A protein surface that mixes greasy side chains with charged and polar ones poses a chemical dilemma. Covering the greasy groups releases water and favors association, but every polar group buried alongside them loses its water and needs a new partner. The site considered here, on the Legionella UPF0235 protein Lspi_0812, is such a surface.

Target sequence: MPDTINYSISVPKVSYQPWLERFPDYLQLTLRVKPASRVNALFIDNANRLQLTLKAKPQDGKANKMLIVYLAKLLRLTQKQVIITAGLQARDKKVRLLVPGVMQEALVNALYECILIQSP

Starting minibinder, 66 residues: MEFENLSIEELAELLYEWFQRMKKEIRESGGDGDEEDDEEMFRRQAYYFFSFLELQKKREEERKNQ

Here is the predicted structure of the unmutated complex.
Amino acid sequence: MPDTINYSISVPKVSYQPWLERFPDYLQLTLRVKPASRVNALFIDNANRLQLTLKAKPQDGKANKMLIVYLAKLLRLTQKQVIITAGLQARDKKVRLLVPGVMQEALVNALYECILIQSP
Amino acid sequence: MEFENLSIEELAELLYEWFQRMKKEIRESGGDGDEEDDEEMFRRQAYYFFSFLELQKKREEERKNQ
């Protein structure tokens, strides 16, 4: 098990999570994507939006593929479990993470462990 | 949905039913539905399943110590 410090420190207690929607068979994220960045990273900005930086160039398809590969690896999902359902050509994307309802709390906890406290 | 008091058998049934629905959804979205991909998806869910069980075990121990 990784160190538990991220559980205690990085998990926000605020109930306002406009970027997260829960459904019976999946979670849906609203991501603001910034391509051509130095690192791949997730963070929450000052407006409480979930942001994703990606190294991939801002060409269609390349950033989308890197998004899927990165999130799948980060969250221990297969790439088929990460589906971009809206915003394929836009900065703001909707992404489904296919997990059953009973596992969604654990997935959300894992997501918060990956979110950086400070953004680039 | 309330998952706090589910037995292991009930959890297994929920996971199986979810798995069957997702196989259908992935096939309809243009994915291959081959057996190897289905097994990998199931294995990835096991990580979160064991995490859920560890959380329940910890909560039961905390109740006994109250």

All structures and outcomes here are computed, so statements about binding describe predicted interface quality, untested by experiment. Each design makes substitutions in the reference, the best binder so far, and is compared with it. The first reference is the starting binder, which cannot be placed reliably on the target.

## Design 1: position 18

Problem: What happens with histidine in place of Trp18, in the binder's first helix?

Solution: The modelled interaction stays about the same. Histidine is smaller and more polar than tryptophan, but neither binder has a dependable placement, so there are no contacts to compare. The reference is unchanged.

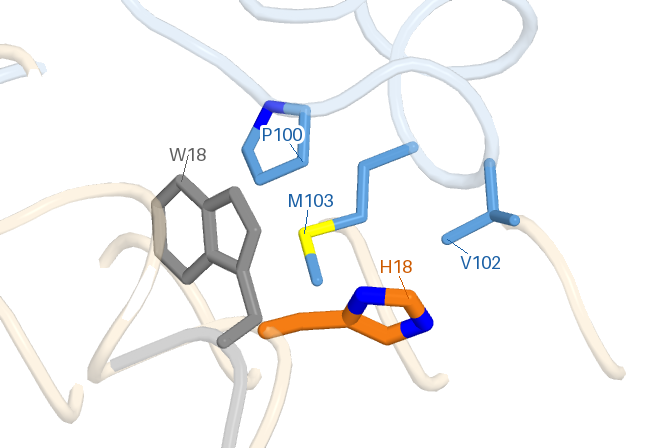
Histidine (orange) in place of Trp18 (gray), with target Pro100, Val102 and Met103 (blue) and the old binder laid onto the new pose. Here and below, any dashes link polar atoms that lie close in one sampled model; the discussion ignores those that don't recur across predictions.

## Design 2: positions 11 and 44

Problem: What about glutamine in place of Leu11 in the first helix, with serine in place of Arg44 in the second?

Solution: The pair is predicted to be harmless, but brings no gain and is not kept. A hydrophobic side chain and a positive charge give way to neutral polar groups, and the binder's position remains uncertain.

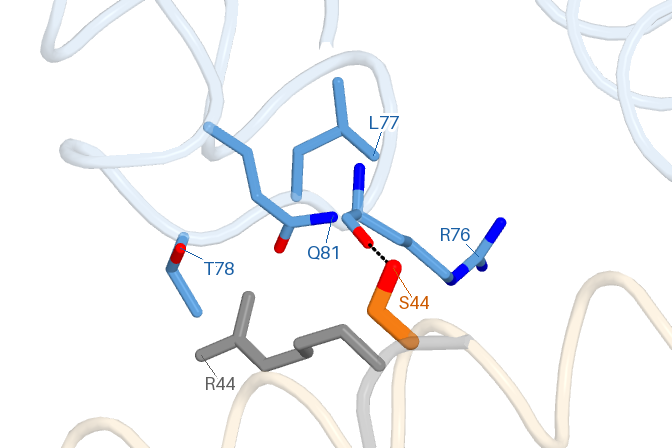
Serine in place of Arg44, with target Arg76, Leu77, Thr78 and Gln81.

## Design 3: positions 11 and 49

Problem: How does the binder fare with lysine in place of Leu11 and, in the second helix, tyrosine in place of Phe49?

Solution: Predicted affinity hardly moves. Adding a charge to one helix and a hydroxyl to the other leaves the interface undefined, and the reference stays.

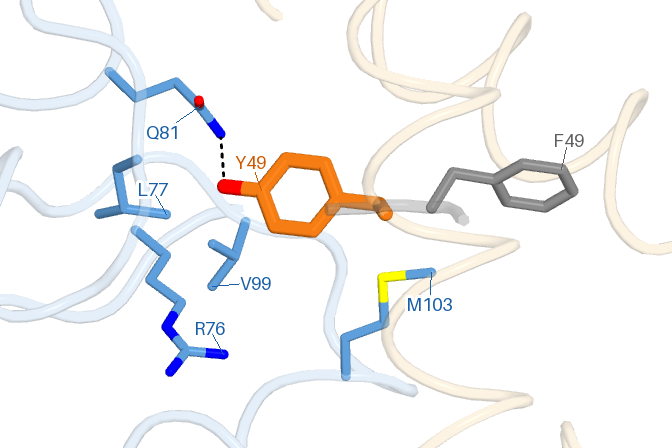
Tyrosine in place of Phe49, with target Arg76, Leu77, Gln81, Val99 and Met103, the old binder overlaid on the new pose.

## Design 4: positions 21 and 47

Problem: What follows from glutamate in place of Arg21 in the first helix and phenylalanine in place of Tyr47 in the second?

Solution: The modelled interaction gets weaker, and both are discarded. One reverses a charge and the other removes a hydroxyl, but neither can be singled out, and no trustworthy contacts explain the loss.

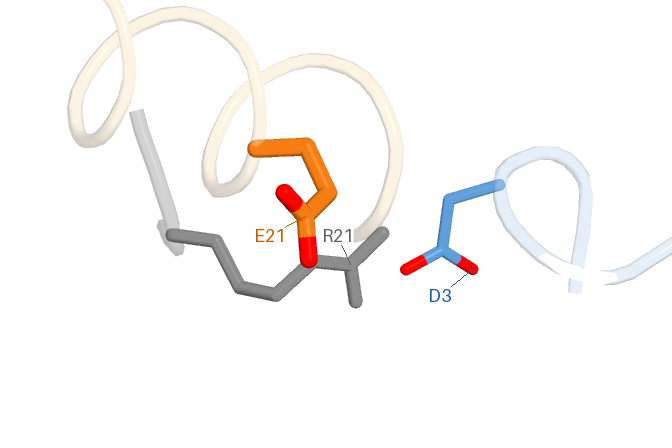
Glutamate in place of Arg21, with target Asp3, the old binder overlaid on the new pose.

## Design 5: position 44

Problem: Does tyrosine in place of Arg44 make a difference?

Solution: Predicted affinity is essentially unchanged. Trading a flexible cation for an aromatic ring does not settle the binder on the target, so arginine stays.

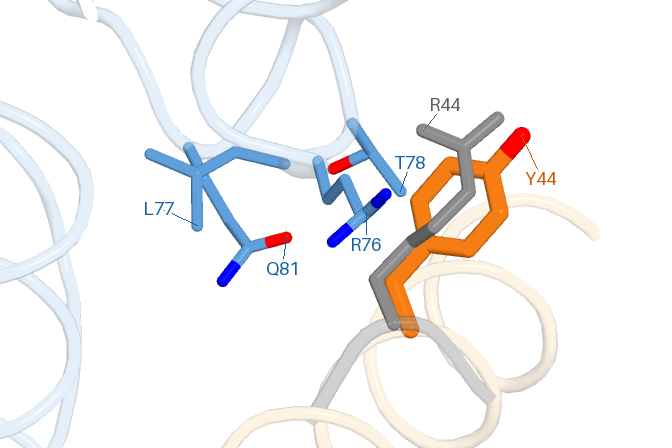
Tyrosine in place of Arg44, with target Arg76, Leu77, Thr78 and Gln81.

## Design 6: positions 18 and 37

Problem: What is the effect of leucine in place of Trp18, with glutamate in place of Asp37 in a binder loop?

Solution: This design is expected to bind about as well as the reference. Position 18 stays hydrophobic and position 37 stays acidic, while the docking remains unresolved. Neither substitution is kept.

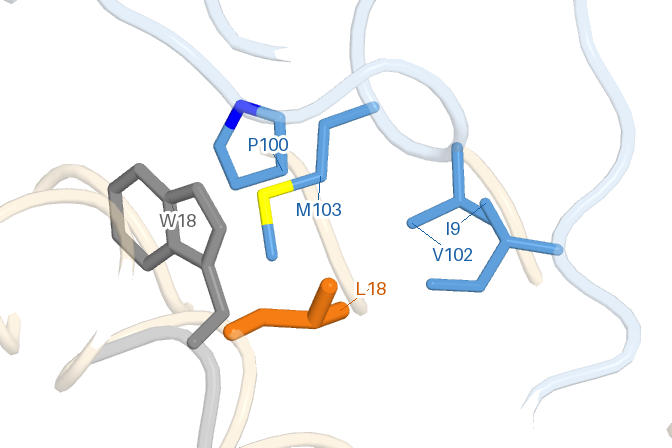
Leucine in place of Trp18, with target Ile9, Pro100, Val102 and Met103, the old binder overlaid on the new pose.

## Design 7: position 40

Problem: What does leucine in place of Glu40 do in the second helix?

Solution: The modelled interaction is much as before. Leucine suits helices and offers nonpolar surface where there was a charge, yet no definite interface emerges. The reference stands.

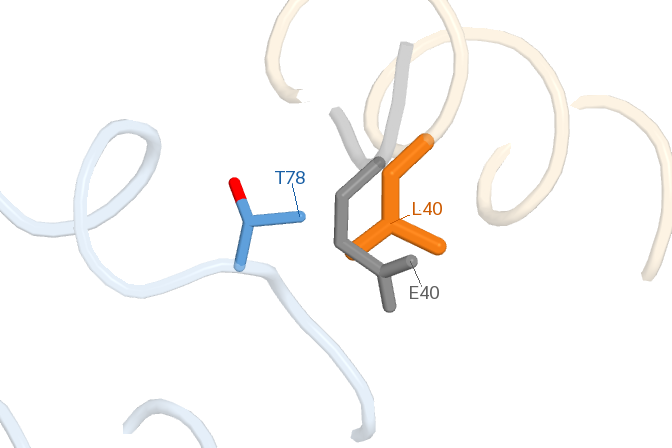
Leucine in place of Glu40, with target Thr78.

## Design 8: positions 11 and 21

Problem: What happens with glutamine in place of both Leu11 and Arg21?

Solution: Predicted affinity decreases, and the pair is dropped. No reliable contacts are available to explain it. Design 4 also loses Arg21 and declines, which suggests that the arginine is useful, though neither design isolates it.

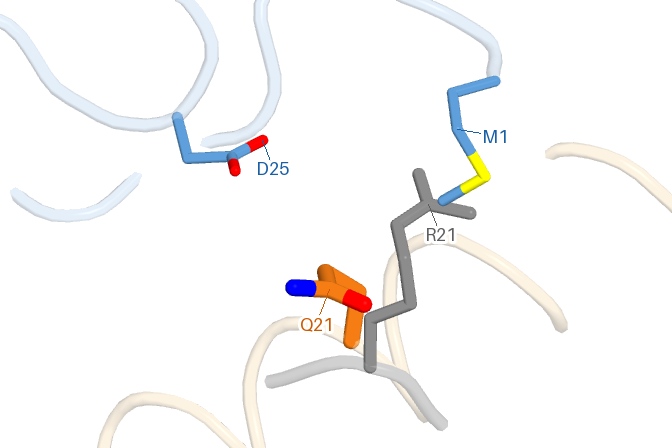
Glutamine in place of Arg21, with target Met1 and Asp25, the old binder overlaid on the new pose.

## Design 9: position 3

Problem: How does methionine in place of Phe3, in the binder's N-terminal loop, compare?

Solution: It is predicted to be harmless, without being helpful. A flexible hydrophobic chain replaces a rigid ring, and where the binder sits is still unclear. Phenylalanine is retained.

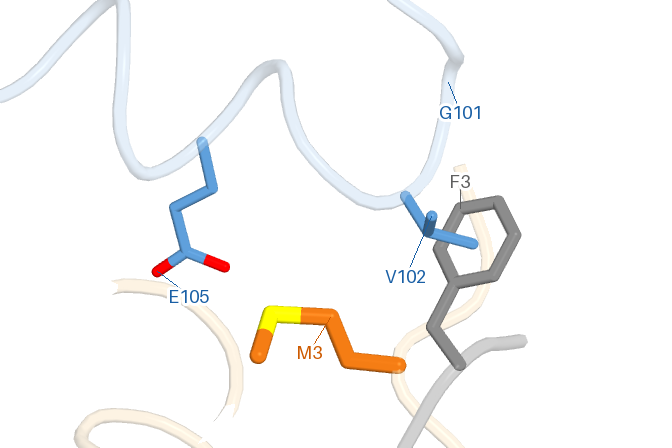
Methionine in place of Phe3, with target Gly101, Val102 and Glu105.

## Design 10: positions 3 and 18

Problem: What comes of tyrosine in place of Phe3 and phenylalanine in place of Trp18?

Solution: The result is expected to be a weaker binder and is set aside. Both positions remain aromatic, so even conservative exchanges can carry a cost. Without a credible pose, its cause is unknown.

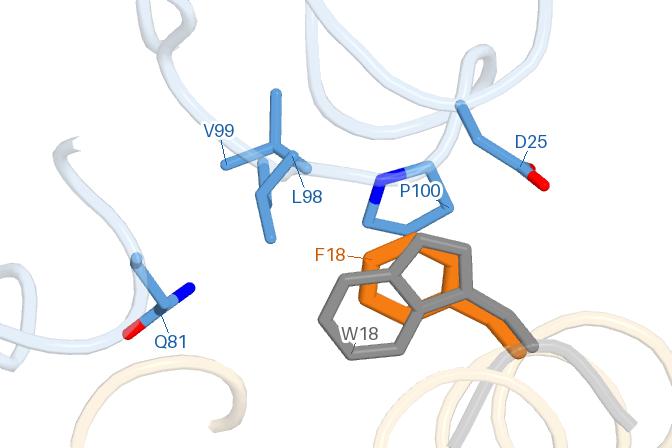
Phenylalanine in place of Trp18, with target Asp25, Gln81, Leu98, Val99 and Pro100.

## Design 11: position 45

Problem: What does leucine in place of Gln45 do in the second helix?

Solution: The modelled interaction gets much stronger, and this design becomes the reference. The previously unplaced binder now has a defined pose, with its Leu45 resting against target Val99 and Met103.

A likely reason is that leucine can cover these nonpolar residues without the cost of burying glutamine's amide. Location matters, since a new leucine at position 40 brings no such gain.

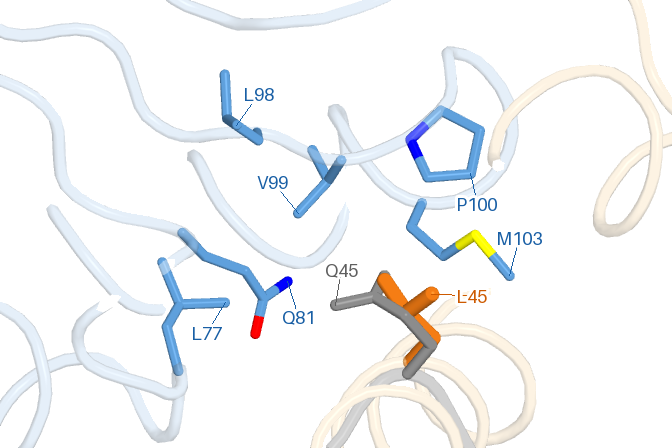
Leucine in place of Gln45, with target Leu77, Gln81, Leu98, Val99, Pro100 and Met103.

## Design 12: positions 29 and 31

Problem: With Leu45 carried forward, what follows from histidine in place of Ser29 in the first helix and glutamine in place of Gly31 in the next loop?

Solution: Predicted affinity increases, and both substitutions enter the reference. His29 lies against target Ile83, as serine did. Gln31 just grazes target Lys65 and Gln79, where glycine had no consistent contact.

The pose also shifts. Binder Trp18 gains a hydrogen bond to the backbone of target Val99, binder Glu36 forms a salt bridge with target Lys80, and binder Leu11 meets target Val102. Meanwhile, binder Phe3 leaves target Gly101 and Val102, and binder Ile26 leaves target Leu98. The benefit may come from this reseating, but neither substitution can take the credit alone.

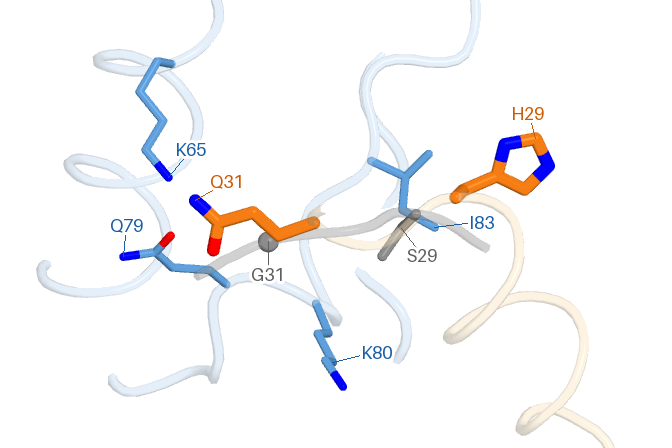
Histidine in place of Ser29 and glutamine in place of Gly31, with target Lys65, Gln79, Lys80 and Ile83.

## Design 13: position 44

Problem: How does this reference respond to serine in place of Arg44?

Solution: Predicted affinity decreases sharply, so arginine stays. Arg44 only brushes target Thr78, whereas serine hydrogen-bonds to target Gln81 and the backbone of target Arg76. However, the binder moves, and its Leu14, Leu45 and Tyr48 lose their packing against target Val102, Gln81 and Thr78, respectively.

The new hydrogen bonds, and new contacts from binder Phe3 and Asp37, apparently cannot repay that loss. The same serine may be tolerated in design 2 because there is no settled interface to disturb.

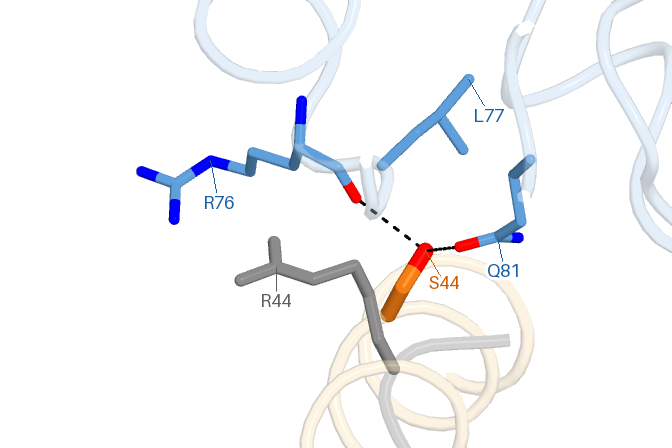
Serine in place of Arg44, with target Arg76, Leu77 and Gln81, the old binder overlaid on the new pose.

## Design 14: positions 18 and 26

Problem: What happens with histidine in place of Trp18 and methionine in place of Ile26, both in the first helix?

Solution: The pair is predicted to be very harmful and is rejected. In the reference, Trp18 covers target Asp25, Leu98, Val99 and Pro100 and hydrogen-bonds to the backbones of Asp25 and Val99, while binder Ile26 leans on target Lys80. After the substitutions, the binder can no longer be placed reliably.

Histidine is probably too small to fill tryptophan's role, which may not yet exist in design 1. Methionine could share the blame.

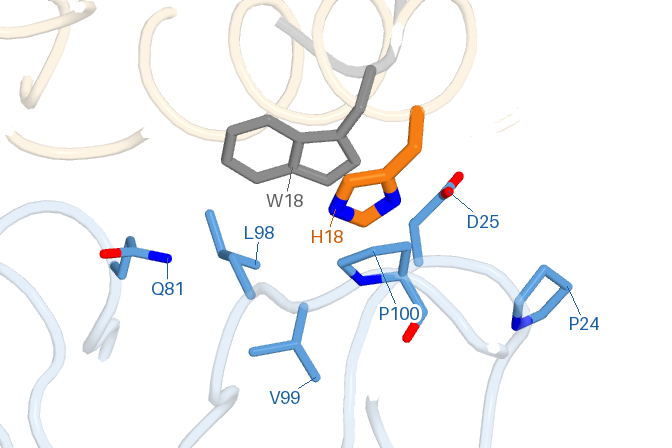
Histidine in place of Trp18, with target Pro24, Asp25, Gln81, Leu98, Val99 and Pro100.

## Design 15: position 26

Problem: What does methionine in place of Ile26 do alone?

Solution: The modelled interaction gets weaker, and isoleucine is kept. Methionine still touches target Lys80 and also reaches target Leu98, but the pose changes. Despite gains such as a salt bridge from binder Asp38 to target Lys80, binder Leu11 and Leu15 part from target Val102 and Pro100, and binder Trp18 loses its hydrogen bond to target Val99.

The longer side chain may nudge the first helix out of position. The larger decline in design 14 implies that His18 does additional damage there.

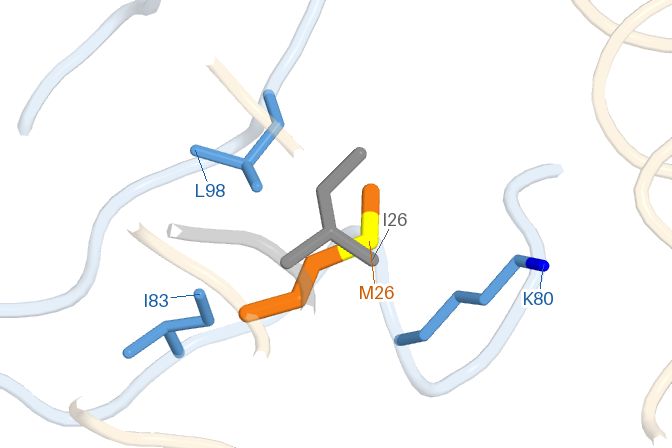
Methionine in place of Ile26, with target Lys80, Ile83 and Leu98.

## Design 16: position 22

Problem: How does phenylalanine in place of Met22, in the first helix, fare?

Solution: This is expected to be a much weaker binder, and the reference holds. Methionine fits against target Asp25 and Leu98. The ring keeps Leu98 but exchanges Asp25 for target Lys80 and Gln81.

As the binder shifts, its Phe3 and Met41 gain contacts, but its Glu36 loses the salt bridge to target Lys80, and its Leu14 and Leu45 separate from target Val102 and Gln81. A rigid ring plausibly fits poorly where methionine can bend.

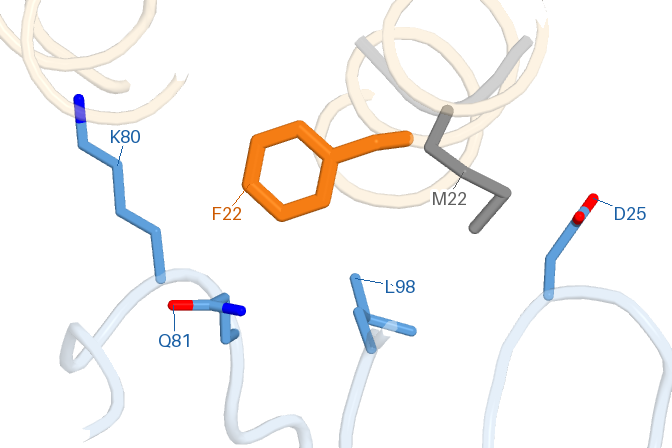
Phenylalanine in place of Met22, with target Asp25, Lys80, Gln81 and Leu98.

## Design 17: positions 26 and 44

Problem: What results from combining methionine in place of Ile26 with serine in place of Arg44?

Solution: Predicted affinity decreases, and neither is adopted. Met26 again adds target Leu98 to its contact with target Lys80. Ser44 hydrogen-bonds to the backbone of target Arg76, replacing arginine's light touch on target Thr78. The shifted pose gains some contacts but loses the same ones from binder Leu11, Leu15 and Trp18 as design 15, which may explain the decline.

The penalty is milder than with serine alone, so the effects do not simply add.

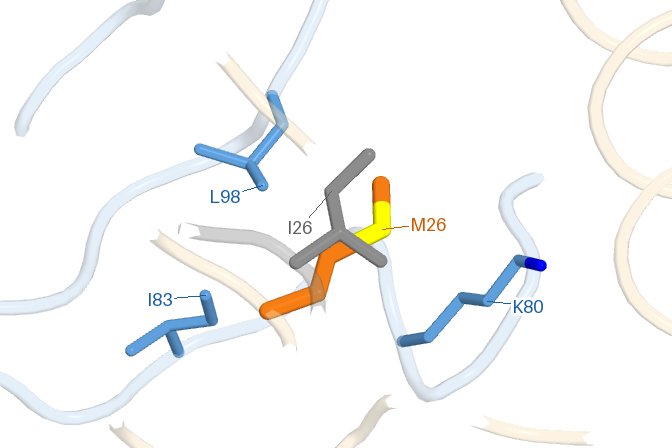
Methionine in place of Ile26, with target Lys80, Ile83 and Leu98.

## What the predictions favor

The best overall is design 12, with histidine in place of Ser29, glutamine in place of Gly31 and leucine in place of Gln45. Its interface is confidently modelled, and it is expected to be a much stronger binder than the start.

Final sequence: MEFENLSIEELAELLYEWFQRMKKEIREHGQDGDEEDDEEMFRRLAYYFFSFLELQKKREEERKNQ

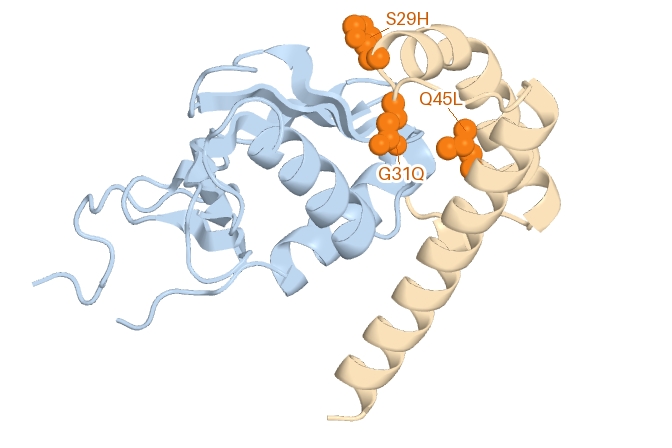
The final complex, with the target pale blue, the binder pale orange and the substituted His29, Gln31 and Leu45 side chains as orange spheres.

The predictions favor two helices that cover the target's largely hydrophobic stretch from Leu98 to Ala110. On the binder's first helix, this means leucines at 11, 14 and 15, a large hydrogen-bonding tryptophan at 18 and a flexible methionine at 22. On the second, aromatic Phe49 and Phe52 cover target Met103 and its neighbors, while binder Tyr48 lies along target Arg76 to Thr78. Nonpolar leucine at 45 gives the largest predicted gain, although in the final pose it rests against target Gln81 rather than its initial partners.

Around this core, the favored binder supplies opposite charges: Arg21 for target Asp25, Glu25 for target Arg96, Asp34 and Glu36 for target Lys80, and Arg63 for target Glu113. Its Arg59 sits near the like-charged target Arg76, a possible liability that is untested. Binder His29 and Gln31 are supported only as a pair.

Once this interface forms, the predictions favor keeping branched Ile26 and long, charged Arg44, and avoiding histidine at 18, phenylalanine at 22, methionine at 26 and serine at 44. The last three each add local contacts, apparently at the expense of the fit across both helices.